# Editing a minibinder against ribosomal protein bS20

The starting design is a 94-residue minibinder that lays two helices against bS20, a small ribosomal subunit protein from Lactobacillaceae.

Target sequence: MPVIESAIQRVRLTKKQHDRNEPQASAYRTAVKRFEKAAAAGEDNLAELYKIASSAIDRAHSKGLIKKNKASREKSRLAKYVK

Starting design: PPPLTPEEREKERIILRAIRIHRRIVRIVRRIGKAIADEAQRPVEEAERHGGEEEREAAERLYSAVVDIIAFISRRILRISFRILIRIVRAVLN

Predicted structure:
Amino acid sequence: MPVIESAIQRVRLTKKQHDRNEPQASAYRTAVKRFEKAAAAGEDNLAELYKIASSAIDRAHSKGLIKKNKASREKSRLAKYVK
Amino acid sequence: PPPLTPEEREKERIILRAIRIHRRIVRIVRRIGKAIADEAQRPVEEAERHGGEEEREAAERLYSAVVDIIAFISRRILRISFRILIRIVRAVLN
Repeated sequence: MPVIESAIQRVRLTKKQHDRNEPQASAYRTAVKRFEKAAAAGEDNLAELYKIASSAIDRAHSKGLIKKNKASREKSRLAKYVK
Repeated sequence: PPPLTPEEREKERIILRAIRIHRRIVRIVRRIGKAIADEAQRPVEEAERHGGEEEREAAERLYSAVVDIIAFISRRILRISFRILIRIVRAVLN
């Protein structure tokens, strides 16, 4: 059944591409999530965590994981908590 | 070192209790704030796996709004709690 084999191959390729990219996206999301949880908790160390998250956002943009406009919006959104 | 007078021991007890209450408030606020952020994030993750771009963007906007509100409330509660602690310490030492 060639149609079934082709569908299986598409699923396999989609999973492989997803798995290859997920560690990089996870590092970016992890740093942003850590910052956001600290902000939600009212923690005082947000300036340090912002530097870490901002660096991760920039690396994600440089690697093509997110677009420039998204990187700029994310950094601006997080910056409002740092004061 | 000389032992505390009975009056000094009473003042120390009051201050230590106030410190313990403040620390408990800090732990509760932080635990709740992190839990709310975690719960608000679940729709974003589900939309990333199963939703279209519009559903993902809506979930992200809602998540951002929830984090905004909780961060503001959390920081205000902790600031108020700390100010109350300082007022108690000043009152006891006067």

The binder's first helix pairs acidic side chains with the target's helical Arg29, Lys33 and Lys37, and reaches Glu43 in a target loop. Its second helix covers the target's small residues from Ala39 to Gly42, along with Glu36, Lys80 and Tyr81. All structures and outcomes here are computed, not measured.

## Tyrosine in place of Lys34

What does an aromatic ring do at this first-helix position?

Prediction: The edit is expected to enhance affinity greatly. Lys34 lies against the target's Lys37 and Ala41 and forms a salt bridge with its Glu43. Tyrosine touches all of these, adds target Ala38 and hydrogen-bonds to Glu43. Among other shifts, binder Arg30 gains salt bridges to the target's Glu43 and Asp44, while binder Glu45 loses its bridge to target Lys33. Tyr34 is carried forward.

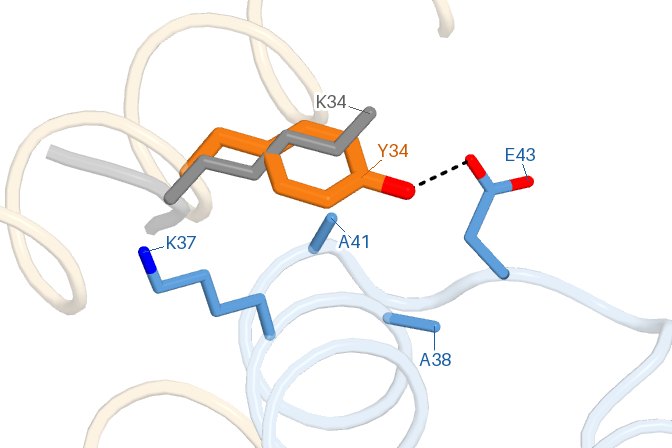
Tyrosine (orange) in place of Lys34 (gray), with target Lys37, Ala38, Ala41 and Glu43 in blue. Only one of the repeated predictions is pictured each time, with dashes for its possible hydrogen bonds; the discussion ignores those that don't recur across predictions.

## Arginine in place of Glu45

What follows a charge reversal farther along the first helix?

Prediction: Predicted affinity decreases sharply. Neither side chain holds a steady target contact, but other interactions disappear, including binder Arg30's bridge to target Asp44. Repulsion from the target's nearby Lys33 may be responsible.

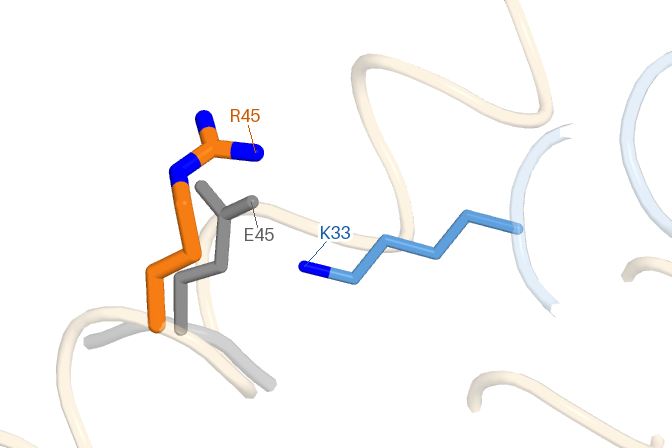
Arginine in place of Glu45, with target Lys33.

## Leucine in place of Ala71

How does a larger hydrophobic residue fare on the second helix?

Prediction: It is expected to reduce affinity greatly. Ala71 nestles against the target's Ala39 and Tyr81, and the mutant has no reliable placement. The space probably cannot hold leucine.

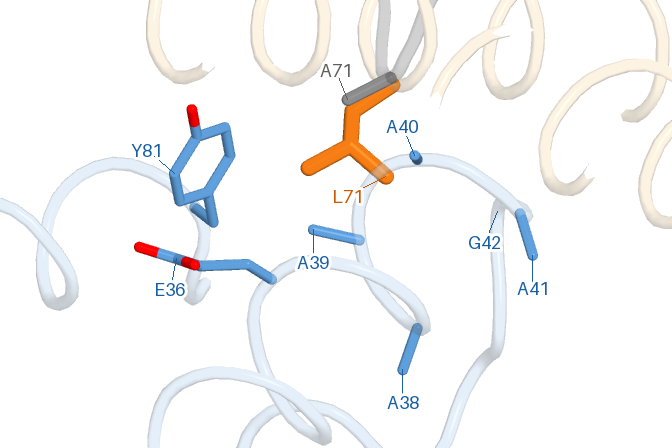
Leucine in place of Ala71, overlaid on the earlier pose, with target residues including Ala39 and Tyr81.

## Tryptophan in place of Val67

What about a large ring one turn earlier?

Prediction: Predicted affinity drops steeply. Val67 only grazes the target's Glu36 and Tyr81, yet tryptophan leaves the binding arrangement uncertain. Light contact evidently need not mean spare room.

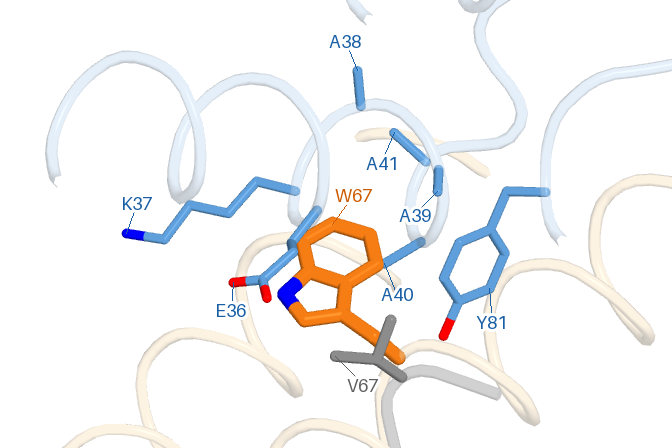
Tryptophan in place of Val67, overlaid on the earlier pose, with target residues including Glu36 and Tyr81.

## Arginine in place of Tyr34

How does arginine compare with tyrosine here?

Prediction: A large decrease in affinity is expected. Arginine forms a salt bridge with target Glu43 but gives up the ring's packing. Binder Arg30 also loses its bridges to the target loop, perhaps because the arginines compete for the same acidic patch.

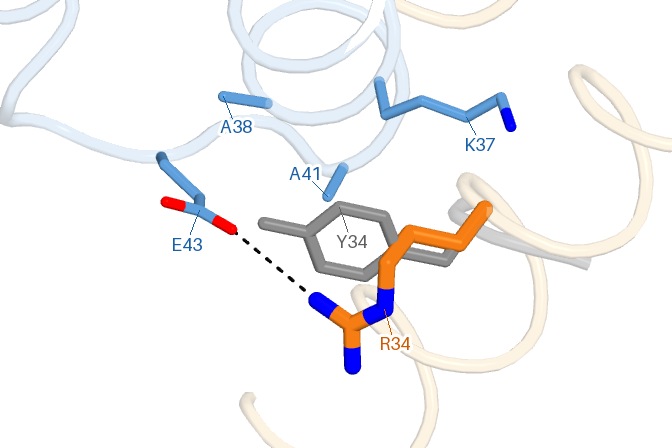
Arginine in place of Tyr34, with target Lys37, Ala38, Ala41 and Glu43.

## Serine in place of Leu78

What if this second-helix residue becomes small and polar?

Prediction: Predicted affinity decreases greatly. Leu78 rests on Gly42 in the target loop, and the mutant cannot be placed with confidence. Serine is probably too short and polar to cover the backbone that glycine leaves exposed.

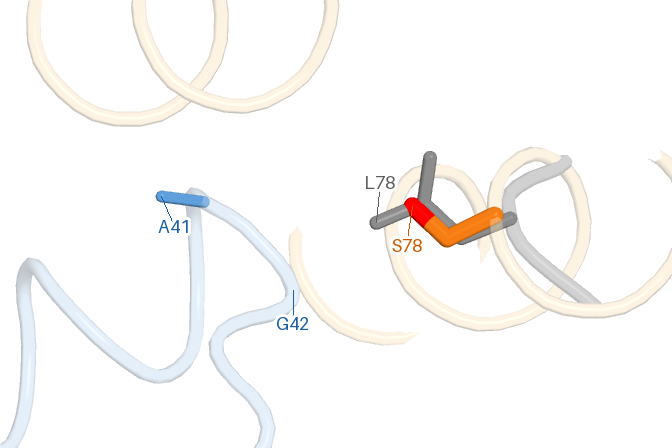
Serine in place of Leu78, overlaid on the earlier pose, with target Ala41 and Gly42.

## Phenylalanine in place of Leu78

And if the same residue becomes aromatic?

Prediction: The edit is expected to reduce affinity sharply. Leucine's contact with target Gly42 again gives way to an uncertain complex. Together with serine, this suggests that shape matters as well as hydrophobicity.

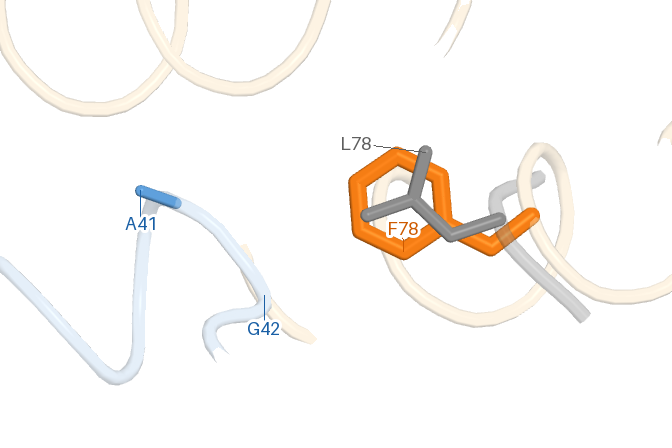
Phenylalanine in place of Leu78, with target Ala41 and Gly42.

## Methionine in place of Arg30

What happens when this first-helix side chain stays long but turns neutral?

Prediction: Predicted affinity falls far. Arg30 leans on the target's Ala41 and pairs with its Glu43 and Asp44. Methionine cannot form salt bridges, which may explain why no dependable pose emerges.

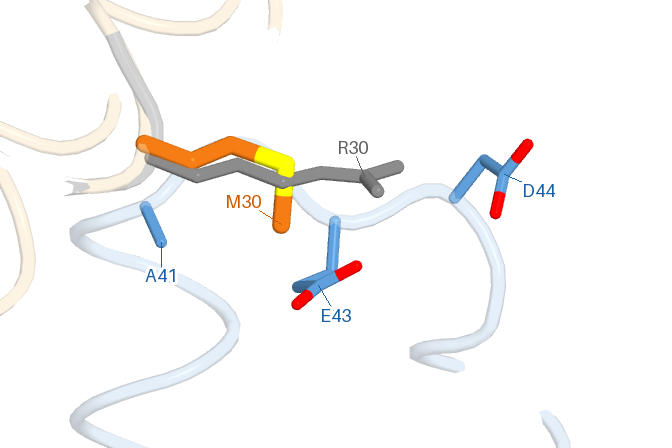
Methionine in place of Arg30, overlaid on the earlier pose, with target Ala41, Glu43 and Asp44.

## Asparagine in place of Ser74

How does a swap between polar residues play out on the second helix?

Prediction: Expected affinity is much lower. Ser74 hydrogen-bonds to the backbone of target Ala40, whereas the mutant's position is unresolved. Asparagine can also donate a hydrogen bond, but may be too long for so close an approach.

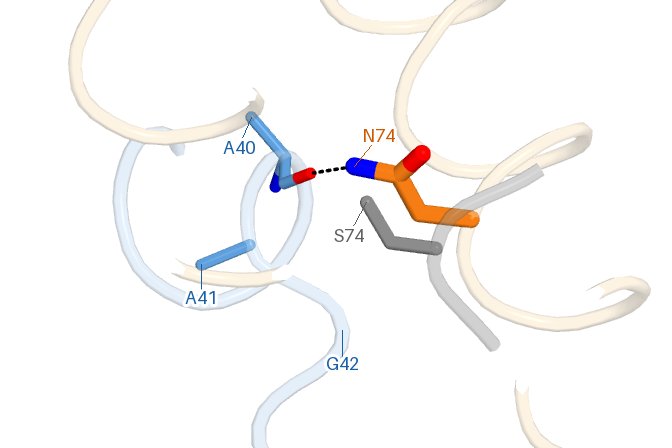
Asparagine in place of Ser74, with target Ala40, Ala41 and Gly42.

## Histidine in place of Asp38

What comes of trading a first-helix acid for histidine?

Prediction: Predicted affinity decreases steeply. Asp38 forms a salt bridge with target Lys37, which the mostly neutral histidine merely brushes. Binder Arg30 loses its bridges and Tyr34 loses touch with target Ala38, so the charge pair may steady this whole stretch.

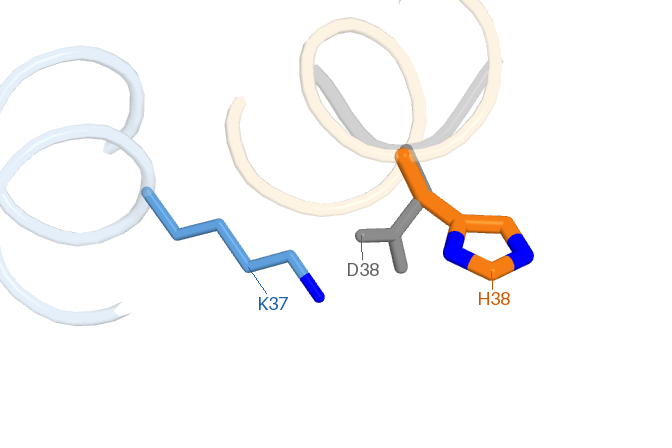
Histidine in place of Asp38, with target Lys37.

## Phenylalanine in place of Val67

How does a ring smaller than tryptophan fare here?

Prediction: It is expected to reduce affinity greatly. Valine sits lightly beside the target's Glu36 and Tyr81, while phenylalanine yields no convincing complex. Crowding is again a plausible cause.

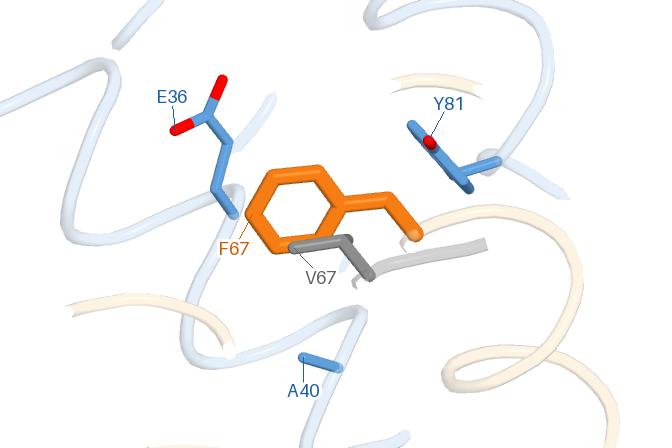
Phenylalanine in place of Val67, with target Glu36, Ala40 and Tyr81.

## Tyrosine in place of Glu48

What does tyrosine do late in the first helix?

Prediction: Predicted affinity decreases. Glu48 makes a salt bridge with target Arg29, and tyrosine finds no lasting contact to replace it. The lost charge pairing probably accounts for the decline.

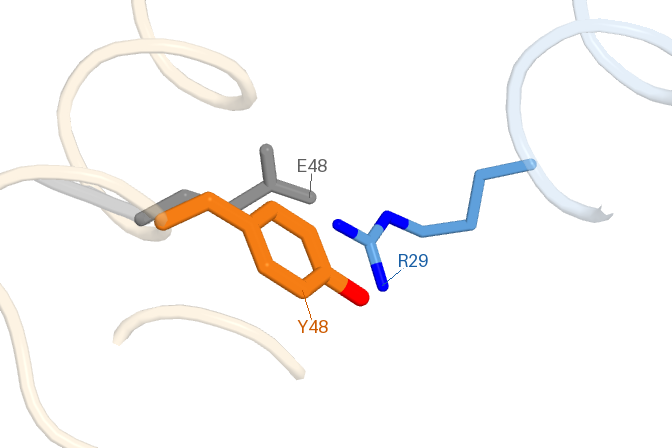
Tyrosine in place of Glu48, with the earlier binder overlaid on the new pose beside target Arg29.

## Phenylalanine in place of Tyr34

What if the ring stays and only its hydroxyl goes?

Prediction: A large loss of affinity is predicted. Phenylalanine cannot make tyrosine's hydrogen bond to target Glu43, and the mutant has no trustworthy pose. Since lysine and arginine also trail tyrosine, the site seems to need both ring and hydroxyl.

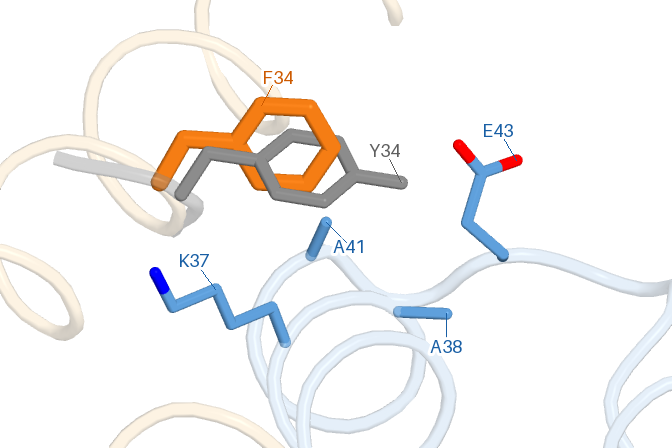
Phenylalanine in place of Tyr34, overlaid on the earlier pose, with target Lys37, Ala38, Ala41 and Glu43.

## Aspartate in place of Gln41

How does the first helix respond to another negative charge?

Prediction: Predicted affinity increases greatly. Neutral Gln41 hydrogen-bonds to target Lys37. Aspartate settles against the target's Lys33 and Lys37 and forms salt bridges with both, apparently a better match for this basic surface. Asp41 joins Tyr34 in the best design so far.

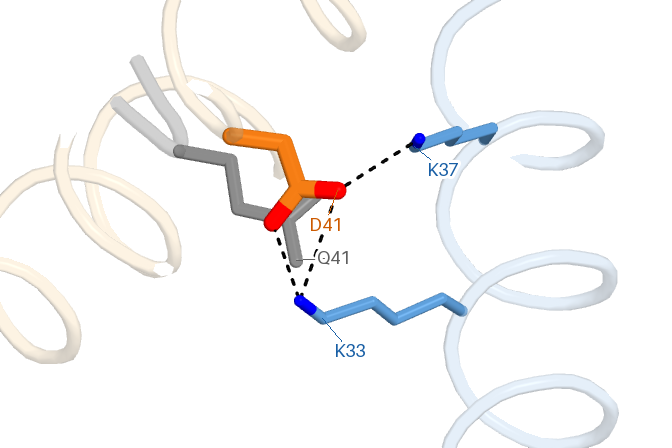
Aspartate in place of Gln41, with target Lys33 and Lys37.

## Valine in place of Arg75

What is the effect of a short, branched residue at this second-helix site?

Prediction: The edit is expected to reduce affinity sharply. Arg75 hydrogen-bonds to the backbone of target Tyr81, while valine only skims target Gly42. Losing both reach and a hydrogen-bond donor is the likely cost.

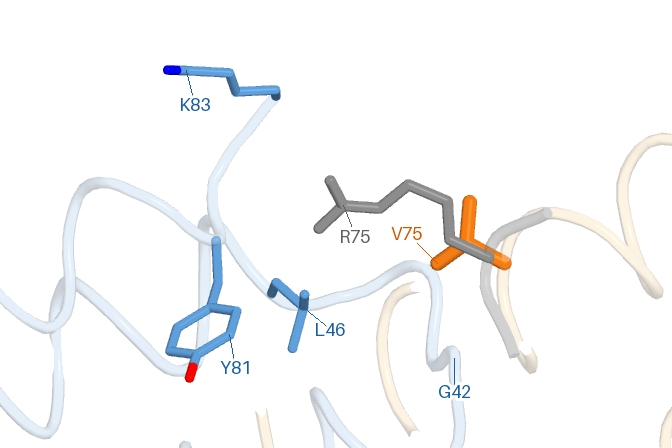
Valine in place of Arg75, with target Gly42, Leu46, Tyr81 and Lys83.

## Tryptophan in place of Asp68

What if a second-helix acid becomes a large aromatic?

Prediction: Predicted affinity is essentially unchanged. Asp68 forms a salt bridge with target Lys80. Tryptophan instead lies against the target's Lys80 and Tyr81, with a backbone hydrogen bond to the latter. The trade appears even, and Asp68 stays.

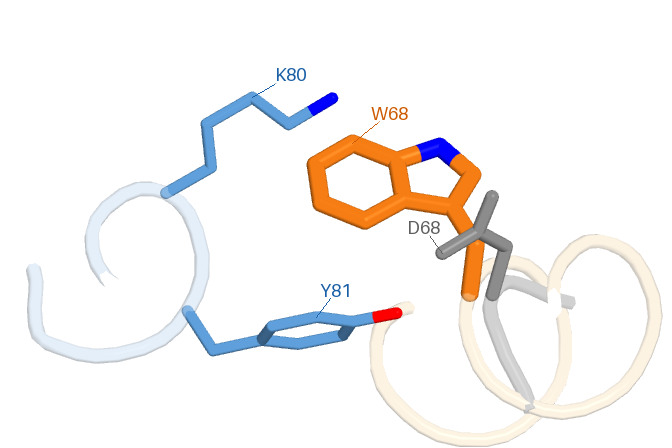
Tryptophan in place of Asp68, with target Lys80 and Tyr81.

## Lysine in place of Val67

How does a flexible, positive side chain do here?

Prediction: Expected affinity decreases greatly. In the best design so far, Val67 rests against target Glu36. Lysine could in principle pair with that acid, but no clear binding mode emerges. Like the rings, it may be too large.

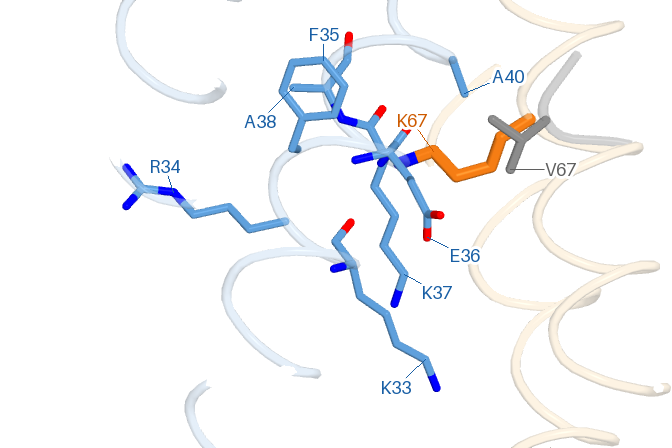
Lysine in place of Val67, overlaid on the earlier pose, with target residues including Glu36, Lys37 and Ala40.

## Leucine in place of Ser64

What does a hydrophobic residue do early in the second helix?

Prediction: It is expected to enhance affinity. Ser64 scarcely reaches the target's Arg77 and Tyr81. Leucine packs against that arginine, probably along the nonpolar part of its side chain. Leu64 is carried forward.

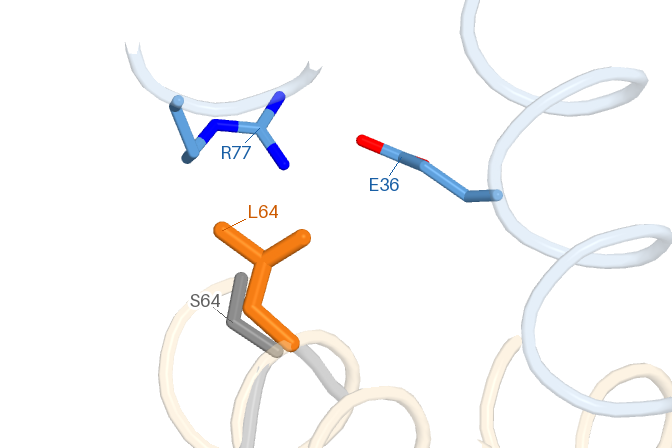
Leucine in place of Ser64, with target Glu36 and Arg77.

## Asparagine in place of Leu64

How does a polar residue of similar shape compare?

Prediction: Predicted affinity decreases. Asparagine hydrogen-bonds to target Arg77 instead of packing against it. That bond competes with water and may be worth less than the nonpolar contact, and Leu64 stays.

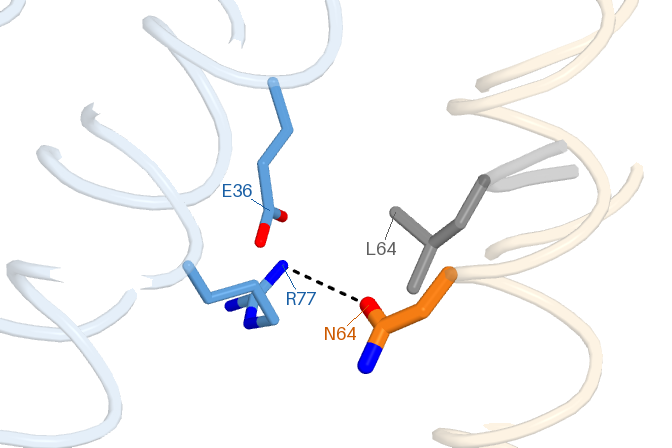
Asparagine in place of Leu64, with target Glu36 and Arg77.

## The design with Tyr34, Asp41 and Leu64

The best design overall has tyrosine in place of Lys34, aspartate in place of Gln41 and leucine in place of Ser64. Its interface is modelled with confidence, and its predicted affinity is far above that of the start.

Final design: PPPLTPEEREKERIILRAIRIHRRIVRIVRRIGYAIADEADRPVEEAERHGGEEEREAAERLYLAVVDIIAFISRRILRISFRILIRIVRAVLN

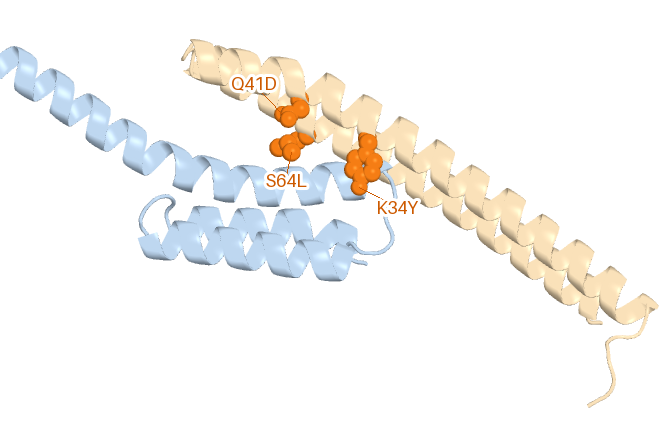
The final complex, with the target pale blue, the binder pale orange and the side chains that differ from the start as orange spheres.

## What this target wants from a binder

On the first helix, the predictions favor complementary charges. Binder Asp38, Asp41 and Glu48 meet the basic face formed by the target's Arg29, Lys33 and Lys37, while binder Arg30 meets the acidic loop at Glu43 and Asp44. Between these patches, binder Tyr34 supplies both packing and a hydrogen bond.

On the second helix, they favor a close fit: compact Val67, Ala71 and Ser74, flanked by Leu64 against target Arg77 and Leu78 against target Gly42. Binder Arg75 is preferred to valine, although its hydrogen bond is not a steady feature of the final model. Position 68 accepts either aspartate or tryptophan. Binder Tyr63 and Ile70 also touch the target but are untested.

The predictions argue against enlarging binder positions 67, 71 and 74, removing the first helix's paired charges, placing arginine at position 45, or assuming that phenylalanine can stand in for Tyr34 or Leu78.